Substitutions in a minibinder directed at BacA

The target is the bacilysin biosynthesis protein BacA from Micrococcales, or possibly one domain of it. The site joins a helical stretch to a neighbouring strand and nearby loops, and offers hydrophobic side chains, exposed backbone and scattered charges. The starting design is a 70-residue minibinder that lays two helices across this surface. All structures and binding effects reported here come from computational prediction rather than measurement.

Target sequence: MDPQYLGTISRIHTLGPEGSNLEAAARRWLSDHQVTGRVELHSSVERAVQALEDASQAVMACAAYPALHDLVFSNLGELTIIDTFLMPTHSMVLARTDATEGAVISTCAAHPAPRALVPGAVRWISSSSNSQAAADCAAGLADSCITTQAAADRFGLTTLIDHGPVDMAFTLHAHPSLRTC

Starting design: SDLKNIVLDEFQEFQRAMYEMYEKAKENSDDDDDEEFLESLKEEMTFYFDLFLVLLILVDLYDFFFSFFS

Predicted complex (target, then binder):
Amino acid sequence: MDPQYLGTISRIHTLGPEGSNLEAAARRWLSDHQVTGRVELHSSVERAVQALEDASQAVMACAAYPALHDLVFSNLGELTIIDTFLMPTHSMVLARTDATEGAVISTCAAHPAPRALVPGAVRWISSSSNSQAAADCAAGLADSCITTQAAADRFGLTTLIDHGPVDMAFTLHAHPSLRTC
Amino acid sequence: SDLKNIVLDEFQEFQRAMYEMYEKAKENSDDDDDEEFLESLKEEMTFYFDLFLVLLILVDLYDFFFSFFS
């Protein structure tokens, strides 16, 4: 049974771009709770917090988000976790450009959250999002990437390994007053 | 679930208490000893936050398991 205060959520802010795992989580949460709010996408979770306008707005993050502690501890009076849930991500893939066909990969662009999918002998290059990891690979900044299947397709990358959906814990953060009313 | 809401209520109470302690320490923060205290407070908050997050994940797994089989 859902607490009634969840129905007051009007917007969920999170990391984009369109097609991100965090967008999917935000939309799934609204659908599962039958809440008629909007999803707003930002270049980082930190910017999503900066965009909060009132107590009816929330931020979606996840357990693997590297700056999750900073998010929480920089906003102790303004944000608390109001819900958590488990959801599979979009299919996550190791991908590369066609230009490196047959070559041994030595570098892999990836956002820190799915970093565990980077092959162990390959040097990790941090990217700001799954989509940016695909873009970084396509631009030659790394010779492979961990990204979503959709982003790999969008950048014309060749899938080397399809890891499929990955189970993730998502956290919804909002003003503490929502739970005390 | 009722179990998840209980855990979330306890987490919010913990966070409120830590926020009050942190703000009180900042009001008095012209002292180097206060900066050491604030850092130790952040370390304690981090430890309990991680423990609390693990607990919430376990509750979510528990709720999923029992909804699947009930």
């Amino acid at each position: 049974m859902d607490p009634q205060y969840l129905g007051t959520i009007s917007r969920i802010h999170t990391l984009g771009p369109e097609g991100s795992n965090l967008e999917a989580a935000a939309r799934r949460w609204l659908s599962d709770h039958q809440v008629t709010g909007r999803v707003e996408l930002h270049s980082s979770v930190e910017r999503a917090v900066q965009a909060l306008e009132d107590a009816s707005q929330a931020v979606m993050a996840c357990a693997a988000y590297p700056a999750l502690h900073d998010l929480v501890f920089s906003n102790l009076g303004e944000l608390t976790i109001i819900d958590t849930f488990l959801m599979p991500t979009h299919s996550m893939v190791l991908a590369r450009t066609d230009a490196t066909e047959g070559a041994v990969i030595s570098t892999c662009a990836a956002h820190p959250a799915p970093r565990a999918l980077v092959p162990g002998a390959v040097r990790w290059i941090s990217s700001s999002s799954n989509s940016q990891a695909a873009a970084d690979c396509a631009a030659g900044l790394a010779d492979s990437c961990i990204t979503t299947q959709a982003a790999a397709d969008r950048f014309g990358l060749t899938t080397l390994i399809d890891h499929g959906p990955v189970d993730m814990a998502f956290t919804l953060h909002a003003h503490p007053s929502l739970r005390t009313c | 679930s009722d179990l998840k809401n209980i855990v979330l209520d306890e987490f919010q109470e913990f966070q409120r208490a830590m926020y009050e302690m942190y703000e009180k320490a900042k009001e008095n923060s012209d002292d180097d000893d206060d900066e050491e205290f604030l850092e130790s407070l952040k370390e304690e908050m981090t430890f309990y936050f991680d423990l609390f997050l693990v607990l919430l994940i376990l509750v979510d797994l528990y709720d999923f398991f029992f909804s699947f089989f009930s």

Each mutant is made from, and compared with, the current lead, meaning the best design so far. Target residues are labelled as such, and all others belong to the binder.

1. Lys4Arg/Phe49Lys/Asp50Glu alters both helices. In the first, Lys4 forms a salt bridge with target Asp83. In the second, Phe49 rests on target Leu68, His69, Val72, Phe73 and Ile81, and Asp50 hydrogen-bonds to target His69. The mutant ranks far worse than the starting design and cannot be placed reliably on the target. A charge in the largely hydrophobic patch under position 49 is a likely cause, although the substitutions are not separated.

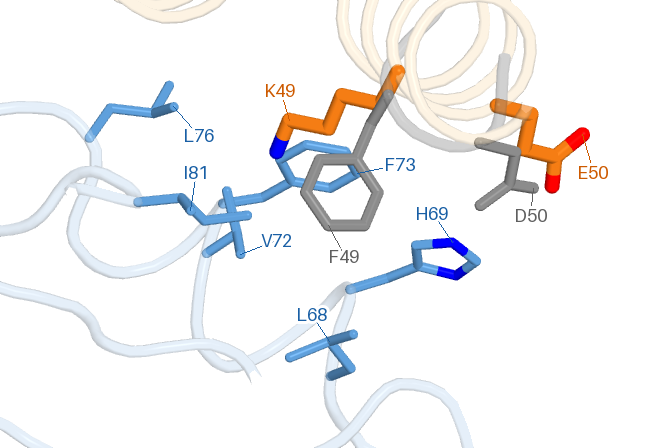
Phe49Lys/Asp50Glu laid onto the earlier design's pose, with old side chains gray, new ones orange and target residues, including Leu68, His69 and Val72, blue. The close-ups each come from a single predicted structure, whose polar contacts are dashed; only those that persist from model to model count as bonds in the text.

2. Gln15Lys/Met45Pro/Phe49His/Asp50Gly revisits positions 49 and 50. It also replaces Gln15, which hydrogen-bonds to target Thr80 and the backbone of target Leu76 and Leu79, and Met45, which touches target Phe73 and Leu76. The combination is predicted to be very harmful, and no dependable binding mode emerges. Proline and glycine may destabilize the second helix, while histidine is a more polar partner for the hydrophobic patch.

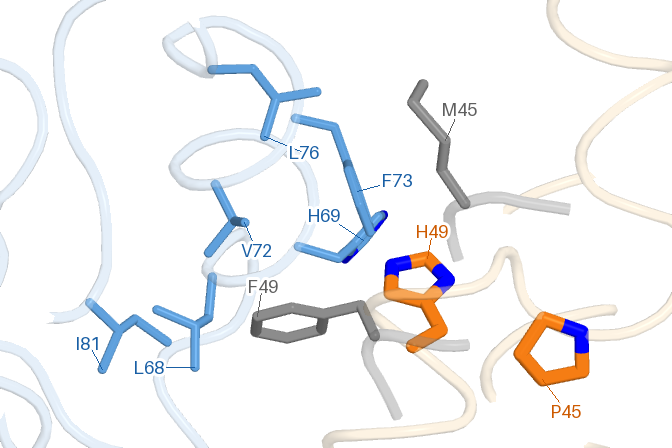
Phe49His and Met45Pro near target His69, Val72, Phe73 and Leu76.

3. In Val54Thr/Asp60Leu/Phe64Arg, only Asp60 starts with steady target contacts, hydrogen-bonding to target Thr84 and touching target Leu86. This mutant ranks better and becomes the current lead. Leu60 lies against target Thr84, Phe85 and Leu86, Arg64 forms a salt bridge with target Asp167, and Thr54 stays off the interface. Elsewhere, Gln12 moves its hydrogen bond from the backbone of target Pro176 to that of target Ile81. Both nonpolar packing and the new charge pair plausibly contribute.

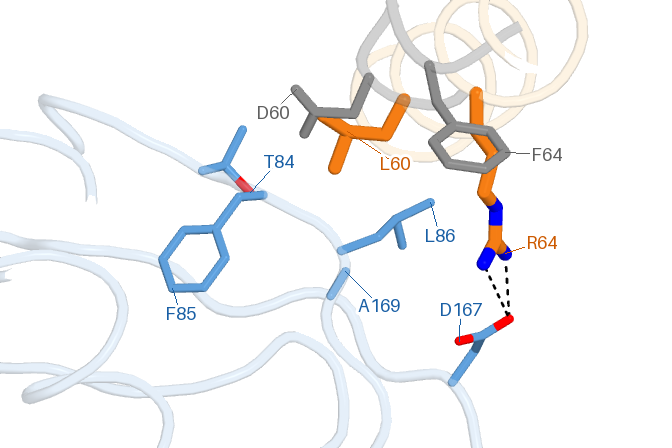
Asp60Leu and Phe64Arg with target Thr84, Phe85, Leu86 and Asp167.

4. Asp9Ser/Gln12Asp/Phe49Ser/Leu60Gln replaces the packing residues Phe49 and Leu60, along with Asp9, which pairs with target Arg179, and Gln12, which contacts target Thr80, Ile81 and Arg179. It ranks far worse, and its position on the target is uncertain. Making both hydrophobic side chains polar probably removes much of the second helix's grip.

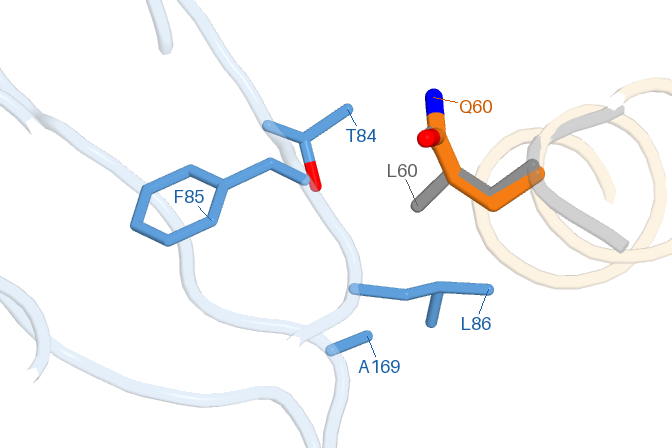
Leu60Gln beside target Thr84, Phe85 and Leu86.

5. Phe11Tyr adds a hydroxyl to a first-helix ring that sits on target Ile81. The substitution is predicted to be helpful and is carried forward. Tyr11 keeps the same partner, while target Phe73 now meets Lys42 instead of Thr46 and Phe49. The hydroxyl shows no hydrogen bond to the target, so the contacts do not clearly explain the gain.

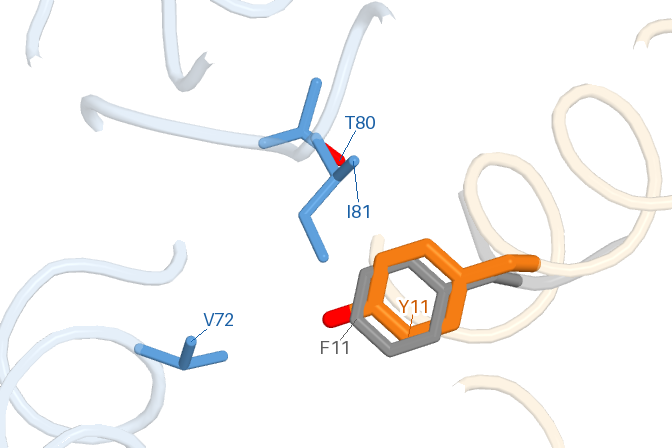
Phe11Tyr with target Val72, Thr80 and Ile81.

6. Lys4Ala/Leu8Phe/Gln12Tyr changes the face of the first helix that follows the target strand. Lys4 engages target Asp83 and the backbone of target Thr84, Leu8 touches target Ile81, and Gln12 hydrogen-bonds to that residue's backbone. The result ranks far worse. Phe8 spreads over target Ile81 to Thr84 and Arg179, but Ala4 loses steady contact and Tyr12 reaches only target Pro176. The added packing apparently cannot replace the lost polar bonds.

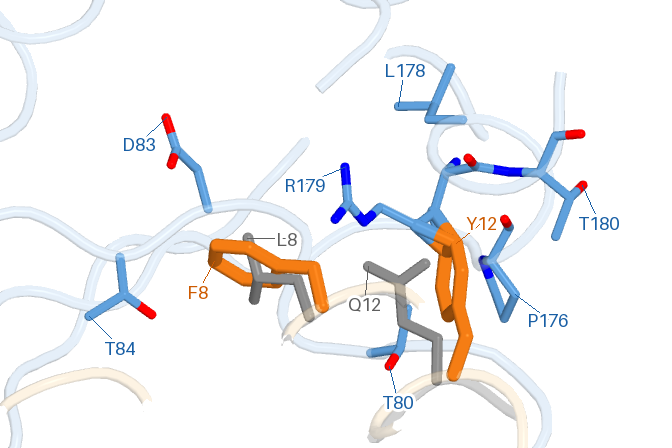
Gln12Tyr and Leu8Phe among target Thr80, Asp83, Pro176 and Arg179.

7. Phe49Thr acts alone on the ring that contacts target Leu68, His69, Val72 and Ile81. It is predicted to be harmful. Thr49 only grazes target His69 and Val72, and Leu53 shifts from target Ala63 to target Leu68. A small polar side chain seems unable to fill the space that phenylalanine occupies.

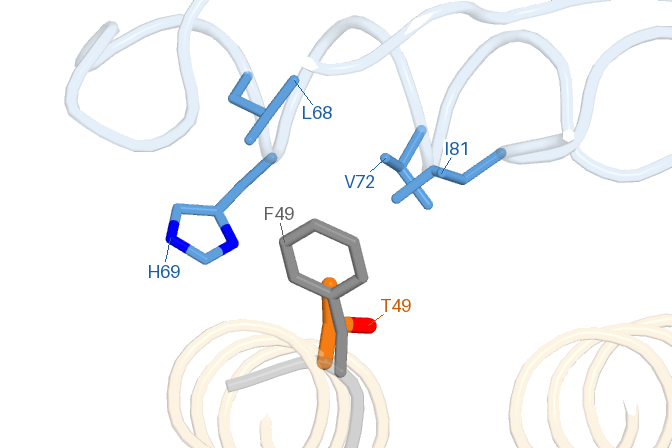
Phe49Thr facing target Leu68, His69, Val72 and Ile81.

8. Met45Phe/Asp50Trp/Ile57Val/Leu61Lys runs along the second helix, where the original residues contact target Phe73, His69, Ala169 and Leu86, respectively. The mutant ranks better and takes over as the current lead. Phe45 covers target His69, Val72, Phe73 and Leu76. Trp50 retains a hydrogen bond to target His69 while packing against it and target Pro66 and Leu68, and Lys42 gains a salt bridge with target Asp70. Val57 and Lys61 make only marginal contact, so the aromatic pair is the likelier source of the gain, though neither is tested alone.

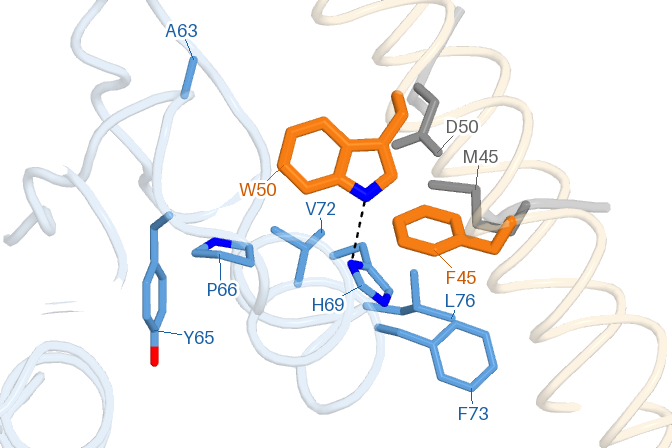
Met45Phe and Asp50Trp with target Pro66, His69, Val72, Phe73 and Leu76.

9. Asn5Ala shortens a side chain that touches target Met1. The change is predicted to be harmless but offers no gain, and the current lead stands. Ala5 has no steady partner, and Lys4 and Leu56 stop packing against target Thr84. These contacts appear to matter little.

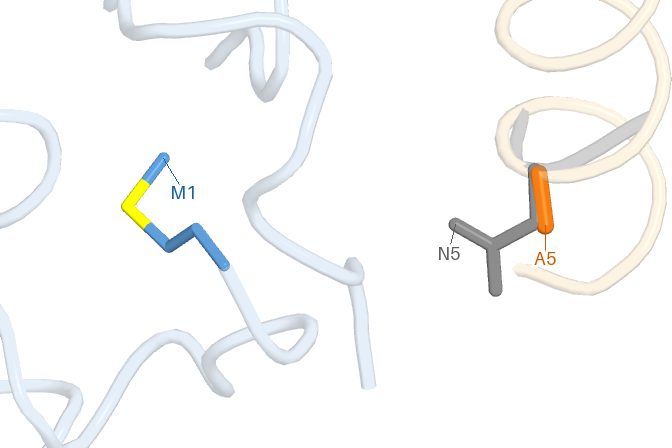
Asn5Ala near target Met1.

10. Phe49Leu/Leu60Asn/Arg64Glu replaces the ring on the hydrophobic patch, the leucine on target Thr84 to Leu86, and the arginine paired with target Asp167. This mutant ranks worse. Leu49 keeps target His69 and Val72 but misses target Leu68 and Ile81. Asn60 hydrogen-bonds to target Thr84 but leaves target Phe85, and Glu64 forfeits the salt bridge. Reduced packing and a like charge near target Asp167 could each be responsible.

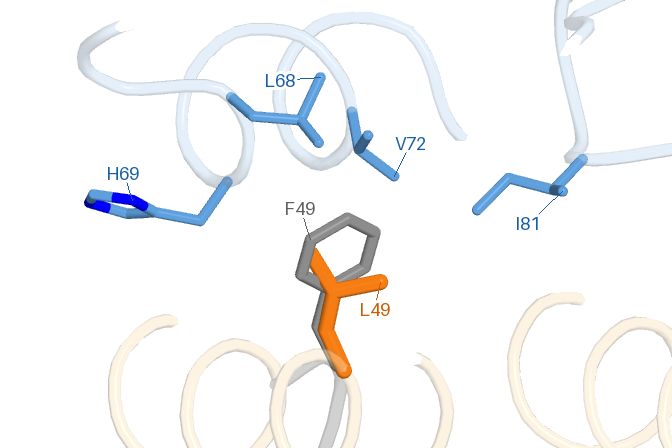
Phe49Leu with target Leu68, His69, Val72 and Ile81.

11. Asp9Asn neutralizes a residue that, in the current lead, only brushes target Thr180. It ranks about the same and is not retained. Asn9 makes glancing contact with target Arg179 and Thr180. The earlier salt bridge to target Arg179 is already absent from the current lead, which may be why the charge is dispensable.

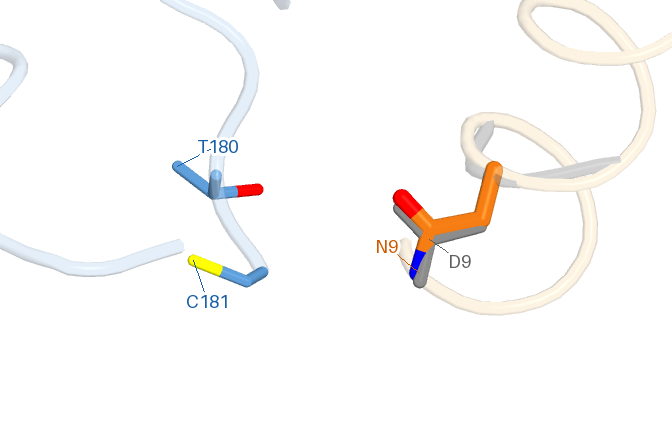
Asp9Asn beside target Thr180 and Cys181.

12. Lys4Ser/Gln15Ile/Trp50Gln/Leu60Met exchanges Lys4 and Gln15, both bonded to target backbone, together with Trp50 on target Pro66, Leu68 and His69 and Leu60 on the target strand. The set is predicted to be strongly harmful. Ser4 disengages, Ile15 merely packs against target Leu76, and Gln50 keeps the hydrogen bond to target His69 without the surrounding packing. Met60 preserves the leucine's contacts, so the cost probably lies among the other substitutions.

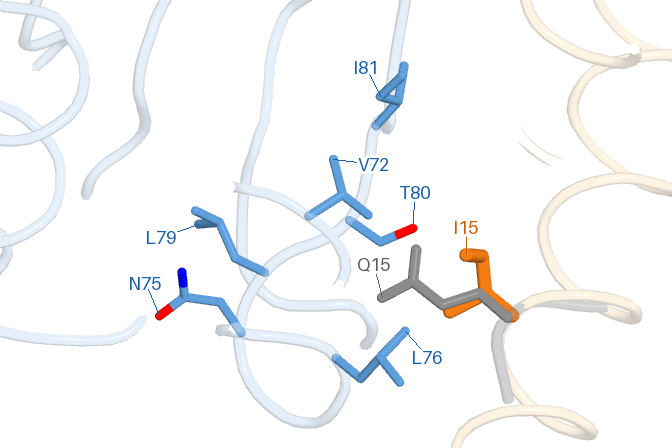
Gln15Ile with target Leu76, Leu79 and Thr80.

13. Gln12Ser/Gln15Pro/Phe45Trp changes the glutamines that bond to the backbone of target Leu76, Leu79 and Ile81, and the ring spanning target His69, Val72, Phe73 and Leu76. The mutant ranks far worse. Ser12 and Pro15 scarcely reach the target, Trp45 holds only target Phe73, and Trp50 slips off target Pro66 and Leu68. Lost hydrogen bonds, a proline within the helix and an oversized ring are all plausible causes.

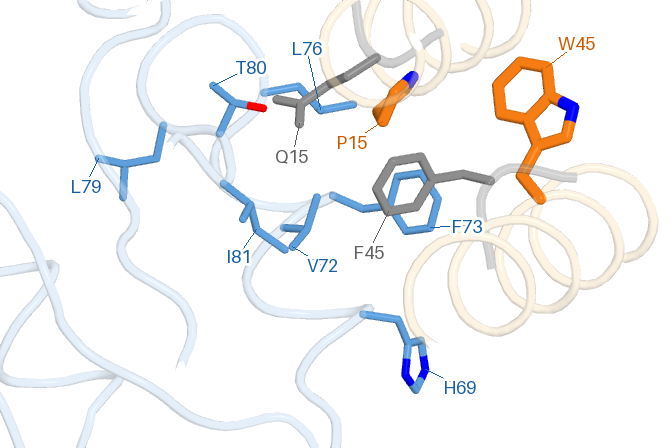
Phe45Trp and Gln15Pro near target Phe73, Leu76, Leu79 and Thr80.

14. Lys4Arg swaps the basic residue that engages target Asp83 and Thr84. On its own it is predicted to be harmless, and the current lead keeps lysine. Arg4 preserves both the salt bridge and the backbone hydrogen bond, suggesting that either long cation serves. By inference, the first mutant's loss arose at position 49 or 50.

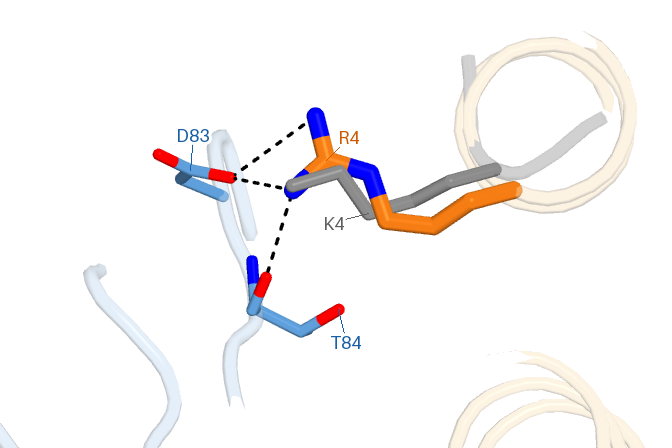
Lys4Arg with target Asp83 and Thr84.

15. Asn5Ile puts a branched hydrophobic residue in place of the amide touching target Met1. The ranking is essentially unchanged, and Asn5 stays. Ile5 only skims target Met1. Together with the alanine result, this points to a peripheral, tolerant position.

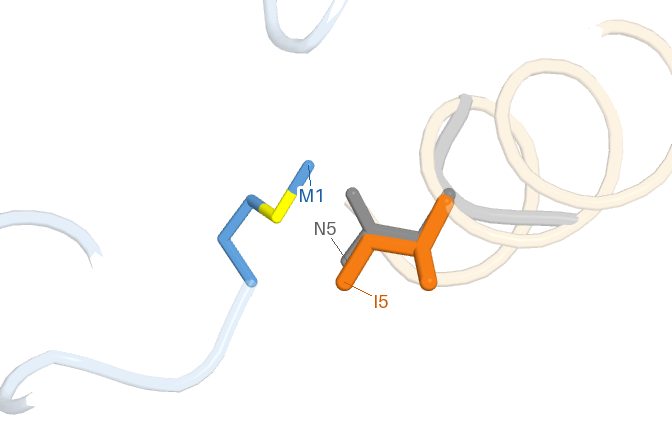
Asn5Ile beside target Met1.

16. Leu8Phe/Glu13Asn/Phe49Leu alters Leu8, which rests on target Ile81 and Ile82, Glu13, which has no steady partner, and Phe49 on the hydrophobic patch. It ranks far worse. Phe8 adds contacts with target Asp83 and Arg179, Asn13 remains uninvolved, and Leu49 touches only target His69. As in the other Phe49Leu mutant, Phe45 loses target His69 and Trp50 loses target Pro66, so Phe49 may help seat its neighbours. Extra bulk at position 8 may also displace the first helix.

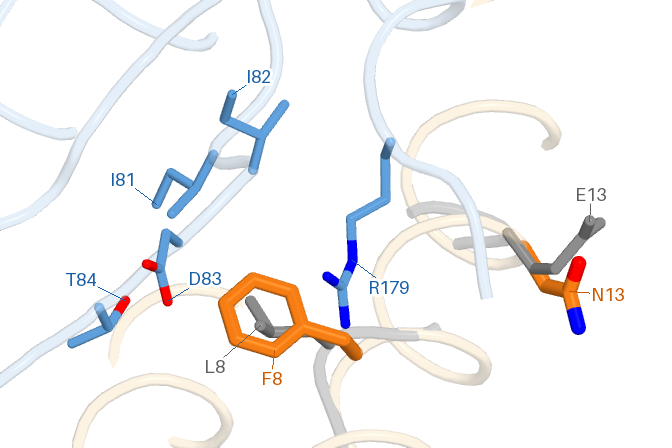
Leu8Phe and Glu13Asn with target Ile81, Ile82, Asp83 and Arg179.

The best design overall is mutant 8, which ranks far better than the start and has a confidently predicted interface. It carries Phe11Tyr/Met45Phe/Asp50Trp/Val54Thr/Ile57Val/Asp60Leu/Leu61Lys/Phe64Arg.

Final design: SDLKNIVLDEYQEFQRAMYEMYEKAKENSDDDDDEEFLESLKEEFTFYFWLFLTLLVLVLKYDRFFSFFS

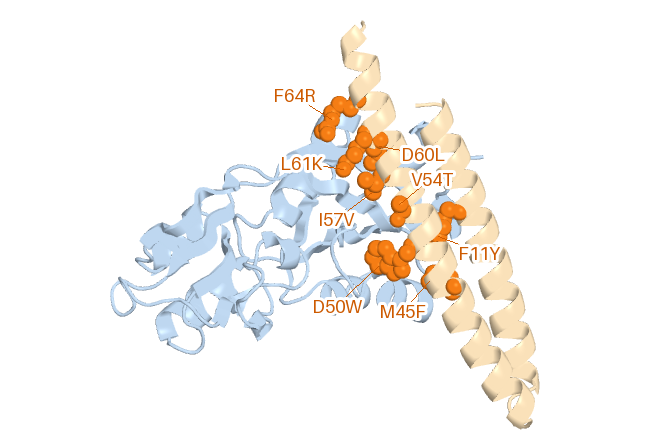
The whole final complex, with the target pale blue, the binder pale orange and side chains that differ from the start as orange spheres.

The predictions favor an aromatic cluster on the binder's second helix, covering the target from Pro66 to Leu76. Phe49 has the most direct support, since replacing it alone with threonine lowers the ranking, while Phe45 and Trp50 are supported as part of a group. Further along, the favored pattern is a nonpolar residue at position 60 against target Thr84 to Leu86 and a positive charge at position 64 facing target Asp167.

On the first helix, the predictions favor tyrosine at position 11 against target Ile81 and polar side chains long enough to reach the target backbone: lysine or arginine at position 4, also pairing with target Asp83, and glutamines at positions 12 and 15. Positions 5 and 9 appear more forgiving.

The changes to avoid, judged mostly from combined substitutions, are smaller, polar or charged residues at position 49, short side chains at position 4, loss of either glutamine, a negative charge at position 64 and proline within either helix. Extra bulk is not favored everywhere, as phenylalanine at position 8 and tryptophan at position 45 appear only in mutants that rank far worse.